Engineer: The target is bacterial peptide deformylase, and the binder is a helical minibinder. How does the starting design sit?

Target sequence: MKNSPKSDQILLLGDPRLNEKSRELGQHELPYINEVVQELHDILFEFKAKYGAFRAIAAPQIGEMIRLIYMNIDHPLIIINPSFSYLSEDKLELWDDCMCFPNLLVKVERHQSCLMEYFDEHFEKQQINAEGALSELLQHEYDHLEGILATQRAIDKQSFRWRKTMNSSL

Starting design: SDEPVWDVLEAEAKEMIEEAKEILRENGISTKELEEGVKDIKERLKEAREKGDLYAYYKLVVELQAYIEEFLEEQLQ

A model of the two together, with the target as the first chain:
């Protein structure tokens, strides 16, 4: 019988662990990584079912302080030890949301495009070239690995908006 | 620095209450019961901020929203 993750496993705004920098993973840890990926998947899909959105989740958001991101837009994408080899000079302003503060939207500035290098679930080198919303998503999840929340990247004091319902059908 | 987040959450909590009062007034309903009902949460918000406990503060703002939403649903049925 598989233990189902619960939405209450997500660390909420104010939890000091969300500000810790996560450690890199080694190839010998793949069995452990696969277990965490399953937890991330289950939690992400609970949030999708409950709230109608969310496309990715970083391991630190569930208290696993490792450099691992799980993304699932159309297909699963496992991102281990990511880094940016390119960030555009052009920027976008976007309203970000986060599982760590579901009722809060934060207006942030992100690089319009980026090139992320990472290791996949076989510990093979991969890269993803992203623009617009995907570029923003990757930067948001990468920040979690650095212990940075979107609330810390707000453009100004007017860049916060309370969202009374978490249901956002997208 | 979490200073902007503290101010934003505090402003939102105050605005939630004032918006609810306005809705009640527009419907000819006294605001007295709402004001009494939120007193405990408001005191706990003050205490959490004095302690620097952002985690507790954020949860209390979510709790306040839920309380107000349920209160308004009952009054406007």
């Amino acid at each position: 019988m598989k233990n189902s993750p619960k939405s209450d496993q997500i660390l909420l705004l104010g939890d000091p662990r969300l500000n810790e920098k996560s450690r890199e993973l080694g190839q010998h840890e793949l069995p452990y990584i696969n277990e965490v990926v399953q937890e991330l998947h289950d939690i992400l899909f609970e949030f999708k079912a409950k709230y109608g959105a969310f496309r990715a989740i970083a391991a630190p958001q569930i208290g696993e302080m490792i450099r691992l991101i799980y993304m699932n837009i159309d297909h699963p994408l496992i991102i281990i030890n990511p880094s940016f080899s390119y960030l555009s000079e052009d920027k976008l302003e976007l309203w970000d949301d986060c599982m760590c503060f579901p009722n809060l939207l934060v207006k942030v500035e992100r690089h319009q495009s980026c090139l992320m290098e990472y290791f996949d679930e076989h510990f093979e080198k991969q890269q993803i070239n992203a623009e617009g919303a995907l570029s923003e998503l990757l930067q948001h999840e990468y920040d979690h690995l650095e212990g940075i929340l979107a609330t810390q990247r707000a453009i100004d004091k007017q860049s916060f908006r309370w969202r009374k319902t978490m249901n956002s059908s997208l | 620095s979490d200073e902007p987040v503290w101010d934003v959450l505090e402003a939102e909590a105050k605005e939630m209450i004032e918006e609810a009062k306005e809705i009640l007034r527009e419907n000819g309903i006294s605001t007295k019961e709402l004001e009494e009902g939120v007193k405990d949460i408001k005191e706990r918000l003050k205490e959490a901020r004095e302690k620097g406990d952002l985690y507790a503060y954020y949860k209390l703002v979510v709790e306040l929203q839920a309380y107000i939403e349920e209160f308004l649903e009952e009054q406007l049925q």

Analyst: The structures and binding effects here, however plausible, are computed rather than measured. The binder uses its first and third helices. On the first, P4, V5 and V8 lie against target F160, with V5 also reaching T151. Binder L9, E12 and M16 meet target W162, and E19 forms a salt bridge with target K164.

On the third helix, binder L54 and Y55 cover the target loop from L12 to D15. Binder Y58 rests against target L13, F101 and W162 and hydrogen-bonds to the N103 backbone. Binder V61 and Q65 also meet W162, with Q65 hydrogen-bonding to it and to the target's K164 backbone.

Engineer: Does V62->N, on the third helix, leave the binder's affinity intact?

Analyst: Yes, predicted affinity is intact. The valine only grazes target N103 and W162, whereas asparagine hydrogen-bonds to N103 and lies against W162. Meanwhile, binder Y58 reaches target L12 but loses its bond to the N103 backbone, so the changes may cancel.

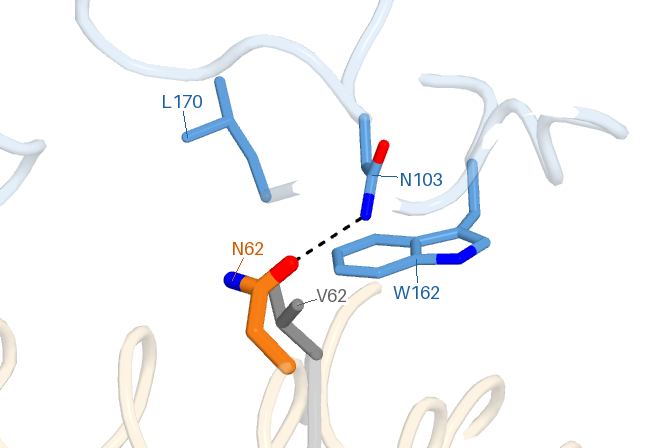
V62->N beside target N103, W162 and L170, with the old side chain gray, the new one orange and target residues blue. Here and below, any dashes link polar atoms that lie close in one sampled model; the discussion ignores those that don't recur across predictions.

Engineer: If we introduced E12->S on the first helix, should we expect the binder to improve?

Analyst: No, expect no meaningful change. Serine touches target W162 just as glutamate does, which suggests that this contact needs neither a long side chain nor a negative charge.

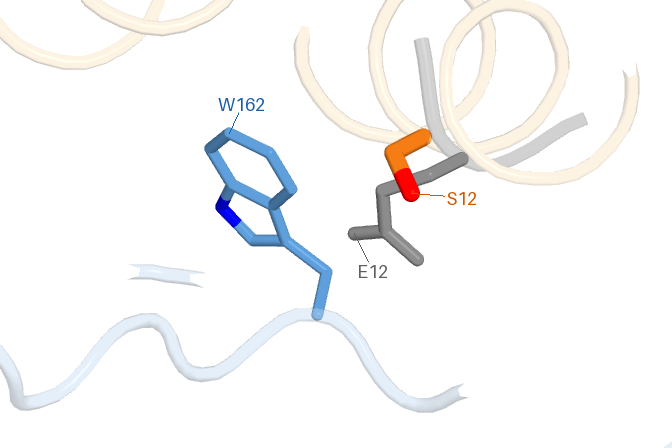
E12->S beside target W162.

Engineer: How does a variant with L9->D and Y55->F compare with the parent sequence?

Analyst: It is predicted to underperform by a wide margin, and no reliable binding pose emerges. In the parent sequence, binder L9 lies against target W162, and Y55 against target L12, G14 and D15. Putting a charged aspartate against an aromatic ring seems costlier than removing tyrosine's hydroxyl, but the mutations come together, so neither can be singled out.

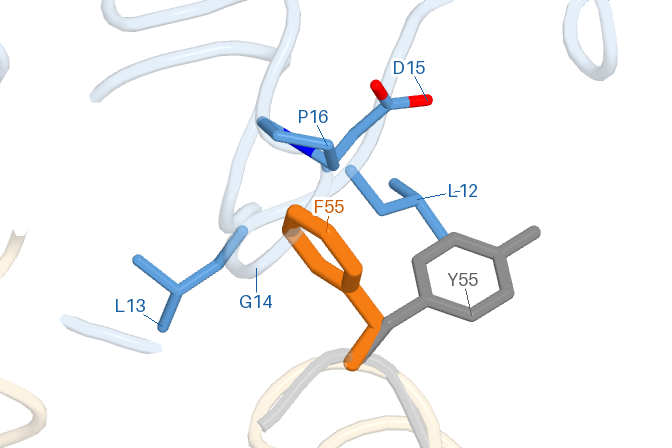
Y55->F near target L12, L13, G14, D15 and P16, with the variant laid onto the parent sequence's pose.

Engineer: Does E19->M, on the first helix, hurt or help binding?

Analyst: Neither, by prediction. The salt bridge with target K164 disappears, and methionine only brushes that lysine. The charge pair apparently contributes little, as is common where water competes for both partners.

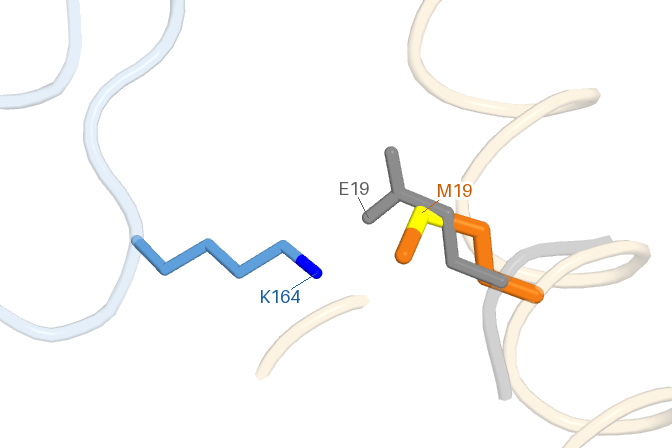
E19->M beside target K164.

Engineer: Is affinity preserved with R49->K, on the second helix?

Analyst: Yes, modelled affinity holds. Neither residue makes lasting contact with the target, and the swap keeps the positive charge.

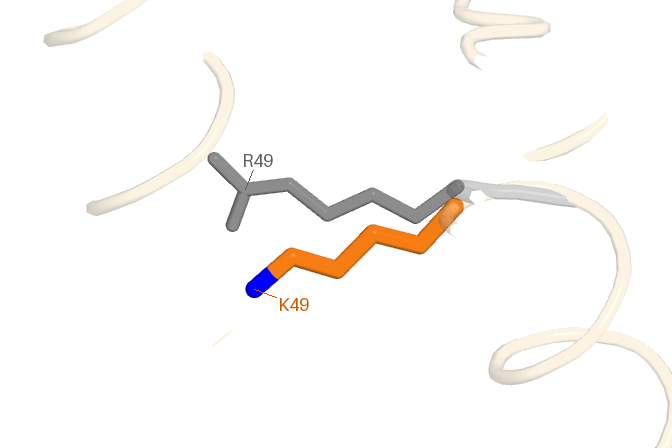
R49->K, with no target residue close enough to be drawn.

Engineer: If we combined A20->G with V62->N, should we expect an improvement?

Analyst: No, expect much the same binding. Binder position 20, on the first helix, stays clear of the target with either residue. N62 again bonds to target N103 and meets W162, while binder Y58 gains target L12 and loses its N103 backbone bond. Binder E19 also loses its salt bridge. Glycine tends to loosen helices, but no net penalty shows here.

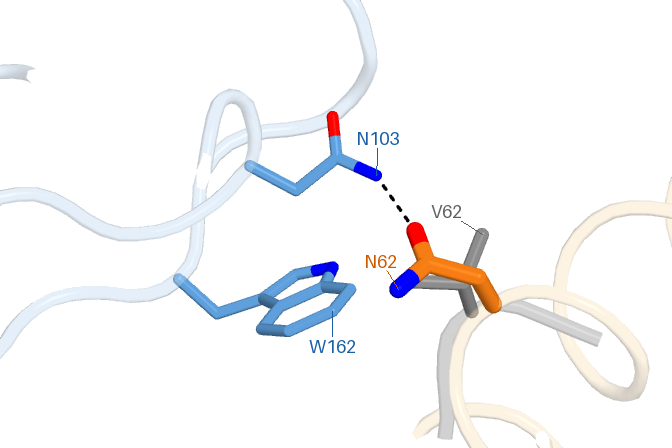
V62->N beside target N103 and W162, in the variant that also carries A20->G.

Engineer: Evaluate M16->L together with V62->L against the parent sequence.

Analyst: That variant probably matches it. Binder position 16 gives up target W162 and merely skims K164, while L62 sits more fully against target N103 and W162 than valine does. Binder Y58 again trades its N103 backbone bond for contact with target L12. One leucine may offset the other, or both positions may simply be tolerant.

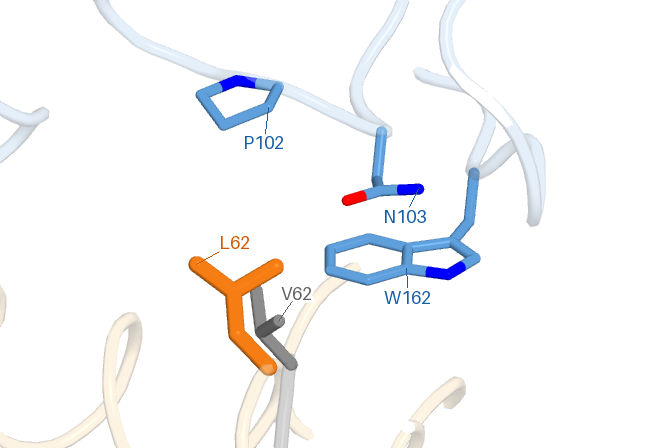
V62->L beside target P102, N103 and W162.

Engineer: Say whether L54->E, on the third helix, hurts or helps binding.

Analyst: It is predicted to hurt. Both side chains lie against target L13 and G14, so the contacts alone do not explain the decline. A likely reason is that leucine suits this nonpolar patch, whereas glutamate sheds water there without gaining a charged partner.

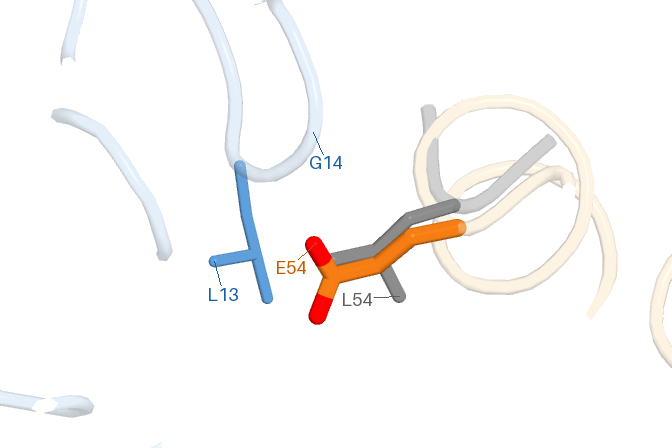
L54->E beside target L13 and G14.

Engineer: Does E12->Q leave the binder's affinity intact?

Analyst: Yes, computed affinity is about the same. Glutamine keeps glutamate's shape and its contact with target W162 while dropping the charge. As with serine, that charge appears dispensable.

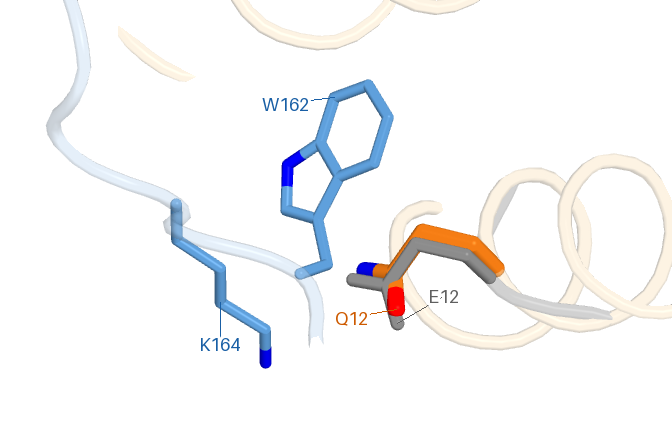
E12->Q beside target W162 and K164.

Engineer: Should we expect E69->D, on the third helix, to improve the binder?

Analyst: No, expect no real difference. The acidic side chain gets shorter, but neither version holds a steady contact with the target in this comparison. The starting design remains the parent sequence.

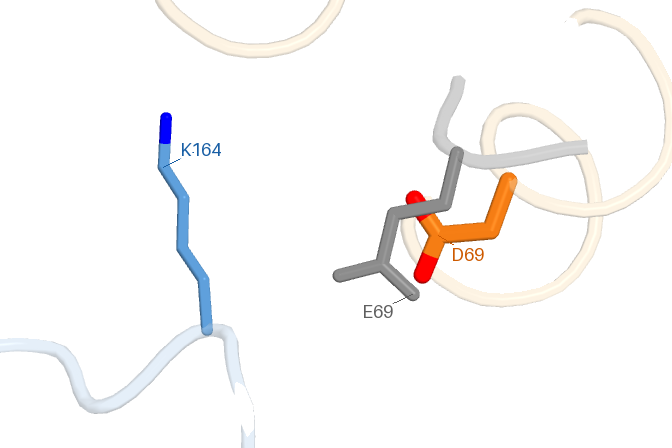
E69->D near target K164.

Engineer: How does E12->Q paired with Y55->N compare with the parent sequence?

Analyst: It probably outperforms it. Binder Q12 still meets target W162. At binder position 55, tyrosine only rests on the target loop, whereas asparagine hydrogen-bonds to the backbone of target L12 and L13 while keeping contact with G14 and D15. Binder Y58 also gains target L12, although M16 leaves target W162 and E19 loses its salt bridge.

Since E12->Q alone changes little, Y55->N is the likely source of the gain. Its short amide seems well suited to the loop's exposed backbone. Both mutations carry forward into the new parent sequence.

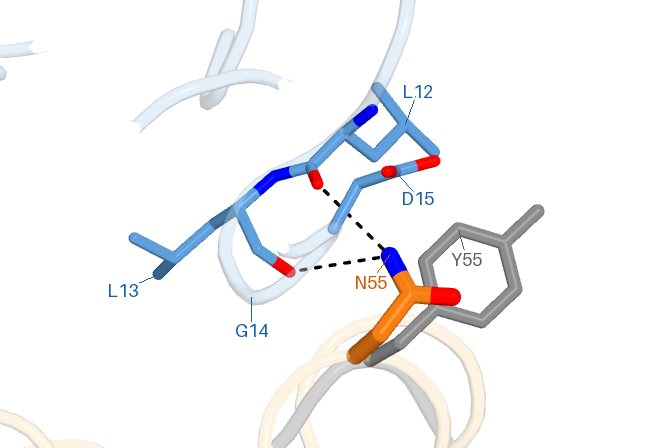
Y55->N beside target L12, L13, G14 and D15.

Engineer: Do L9->F and V61->I together hurt or help binding?

Analyst: They hurt, according to the prediction. Binder F9 keeps target W162 and adds L13 and L104, and I61 meets W162 as valine does. Binder Q65, however, no longer rests against target K164. Two larger side chains may crowd the tryptophan, though their effects cannot be separated. Touching more of the target does not guarantee a better fit.

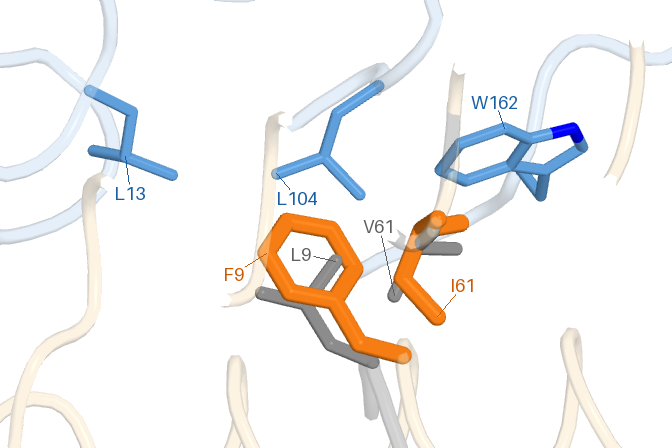
L9->F and V61->I beside target L13, L104 and W162.

Engineer: Does affinity stay intact with S1->H, at the binder's tip, plus Y58->W?

Analyst: No, predicted affinity drops sharply. Histidine glances off target T151 and Q152, where serine has no stable contact. Binder W58 keeps target L12, L13 and F101 and adds P102 and L104, but it loses tyrosine's contact with W162 and its bond to the N103 backbone. Binder Q65 also lets go of target W162, and L54 of target G14, although the E19 salt bridge returns. The bulkier ring at the center is the likelier cause, but it is not tested alone.

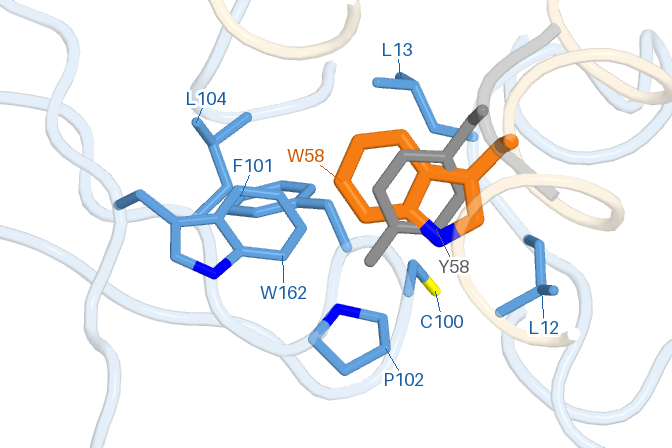
Y58->W among target L12, L13, C100, F101, P102, L104 and W162.

Engineer: If we introduced V61->Y alone, should we expect the binder to improve?

Analyst: No, expect a steep decline. Valine sits against target W162, but tyrosine makes only faint contact with it and N103. Binder L9 and Y58 both lose W162, and Q65 bonds to target N103 instead of W162. New contacts from binder L9 to target L104 and from M16 to W162 do not compensate. The large ring probably disrupts the pocket that the binder forms around the tryptophan.

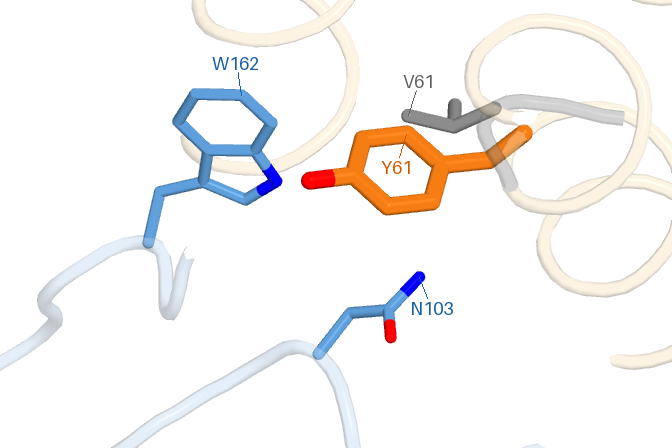
V61->Y beside target N103 and W162.

Engineer: Evaluate Q12->Y with N55->Y against the parent sequence.

Analyst: That variant probably underperforms it. Binder Y12 keeps target W162, adds R161 and hydrogen-bonds to the F160 backbone, and binder L9 gains target L104. The restored Y55 lies on target L12, G14 and D15 but lacks asparagine's backbone bonds. Their loss fits the earlier result at position 55, although Y12 could carry its own cost.

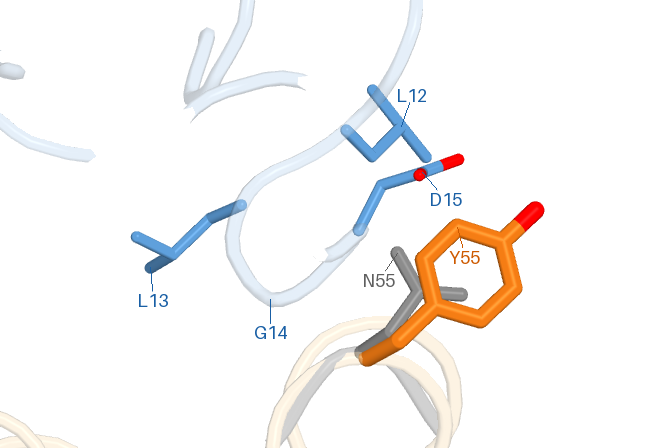
N55->Y beside target L12, L13, G14 and D15.

Engineer: Does V8->F, on the first helix, hurt or help binding?

Analyst: It is predicted to help. Valine reaches only target F160, while phenylalanine spans L104, F160, R161 and W162. Binder M16 and V62 also settle against W162, and D2 hydrogen-bonds to target Q152. The ring appears to fill available space on the target's largely hydrophobic strands without displacing its neighbors. This mutation carries forward.

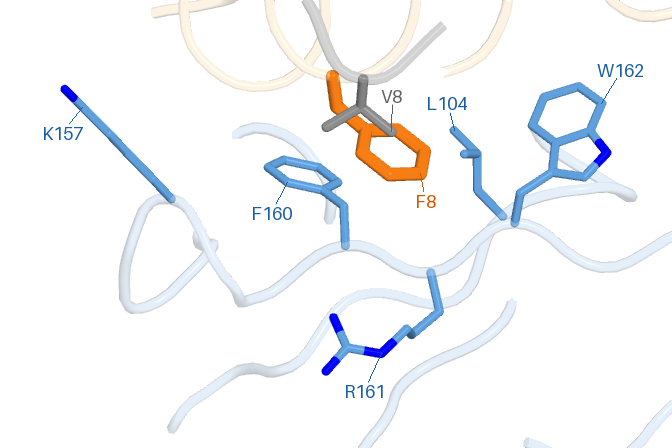
V8->F among target L104, K157, F160, R161 and W162.

Engineer: Which design comes out best overall?

Analyst: The one carrying V8->F, E12->Q and Y55->N. It is predicted to bind far better than the starting design, with a confidently modelled interface in which binder K59 also meets target L12 and E69 forms a salt bridge with target K164.

Final design: SDEPVWDFLEAQAKEMIEEAKEILRENGISTKELEEGVKDIKERLKEAREKGDLNAYYKLVVELQAYIEEFLEEQLQ

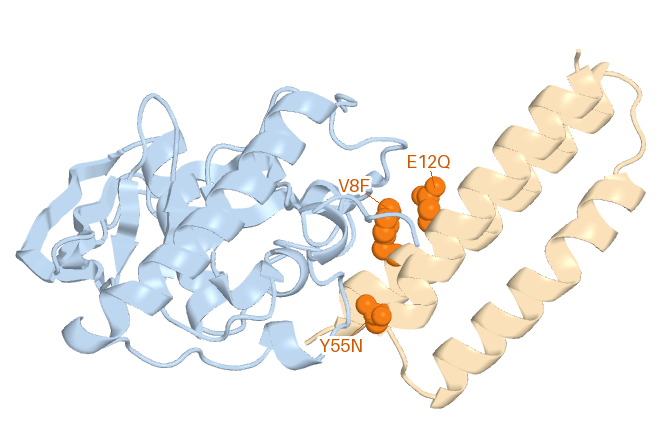
The whole final complex, with the target pale blue, the binder pale orange and side chains that differ from the start as orange spheres.

Engineer: What does this target want from a binder?

Analyst: The predictions favor a close, mostly hydrophobic fit around target W162, with binder L9, Y58 and V61 kept as they are and Q65 supplying a hydrogen bond. They favor an aromatic ring at binder position 8, reaching across target L104 and F160 to W162. For the target loop from L12 to D15, they favor a nonpolar residue at binder position 54 and a short amide at 55 that bonds to the backbone.

Binder positions 12, 19, 49, 62 and 69 accept some substitutions with little predicted effect. Avoid a negative charge at 54 and a large ring at 61. On the weaker evidence of paired mutations, also avoid charge at 9, a larger ring at 58, and enlarging 9 and 61 together.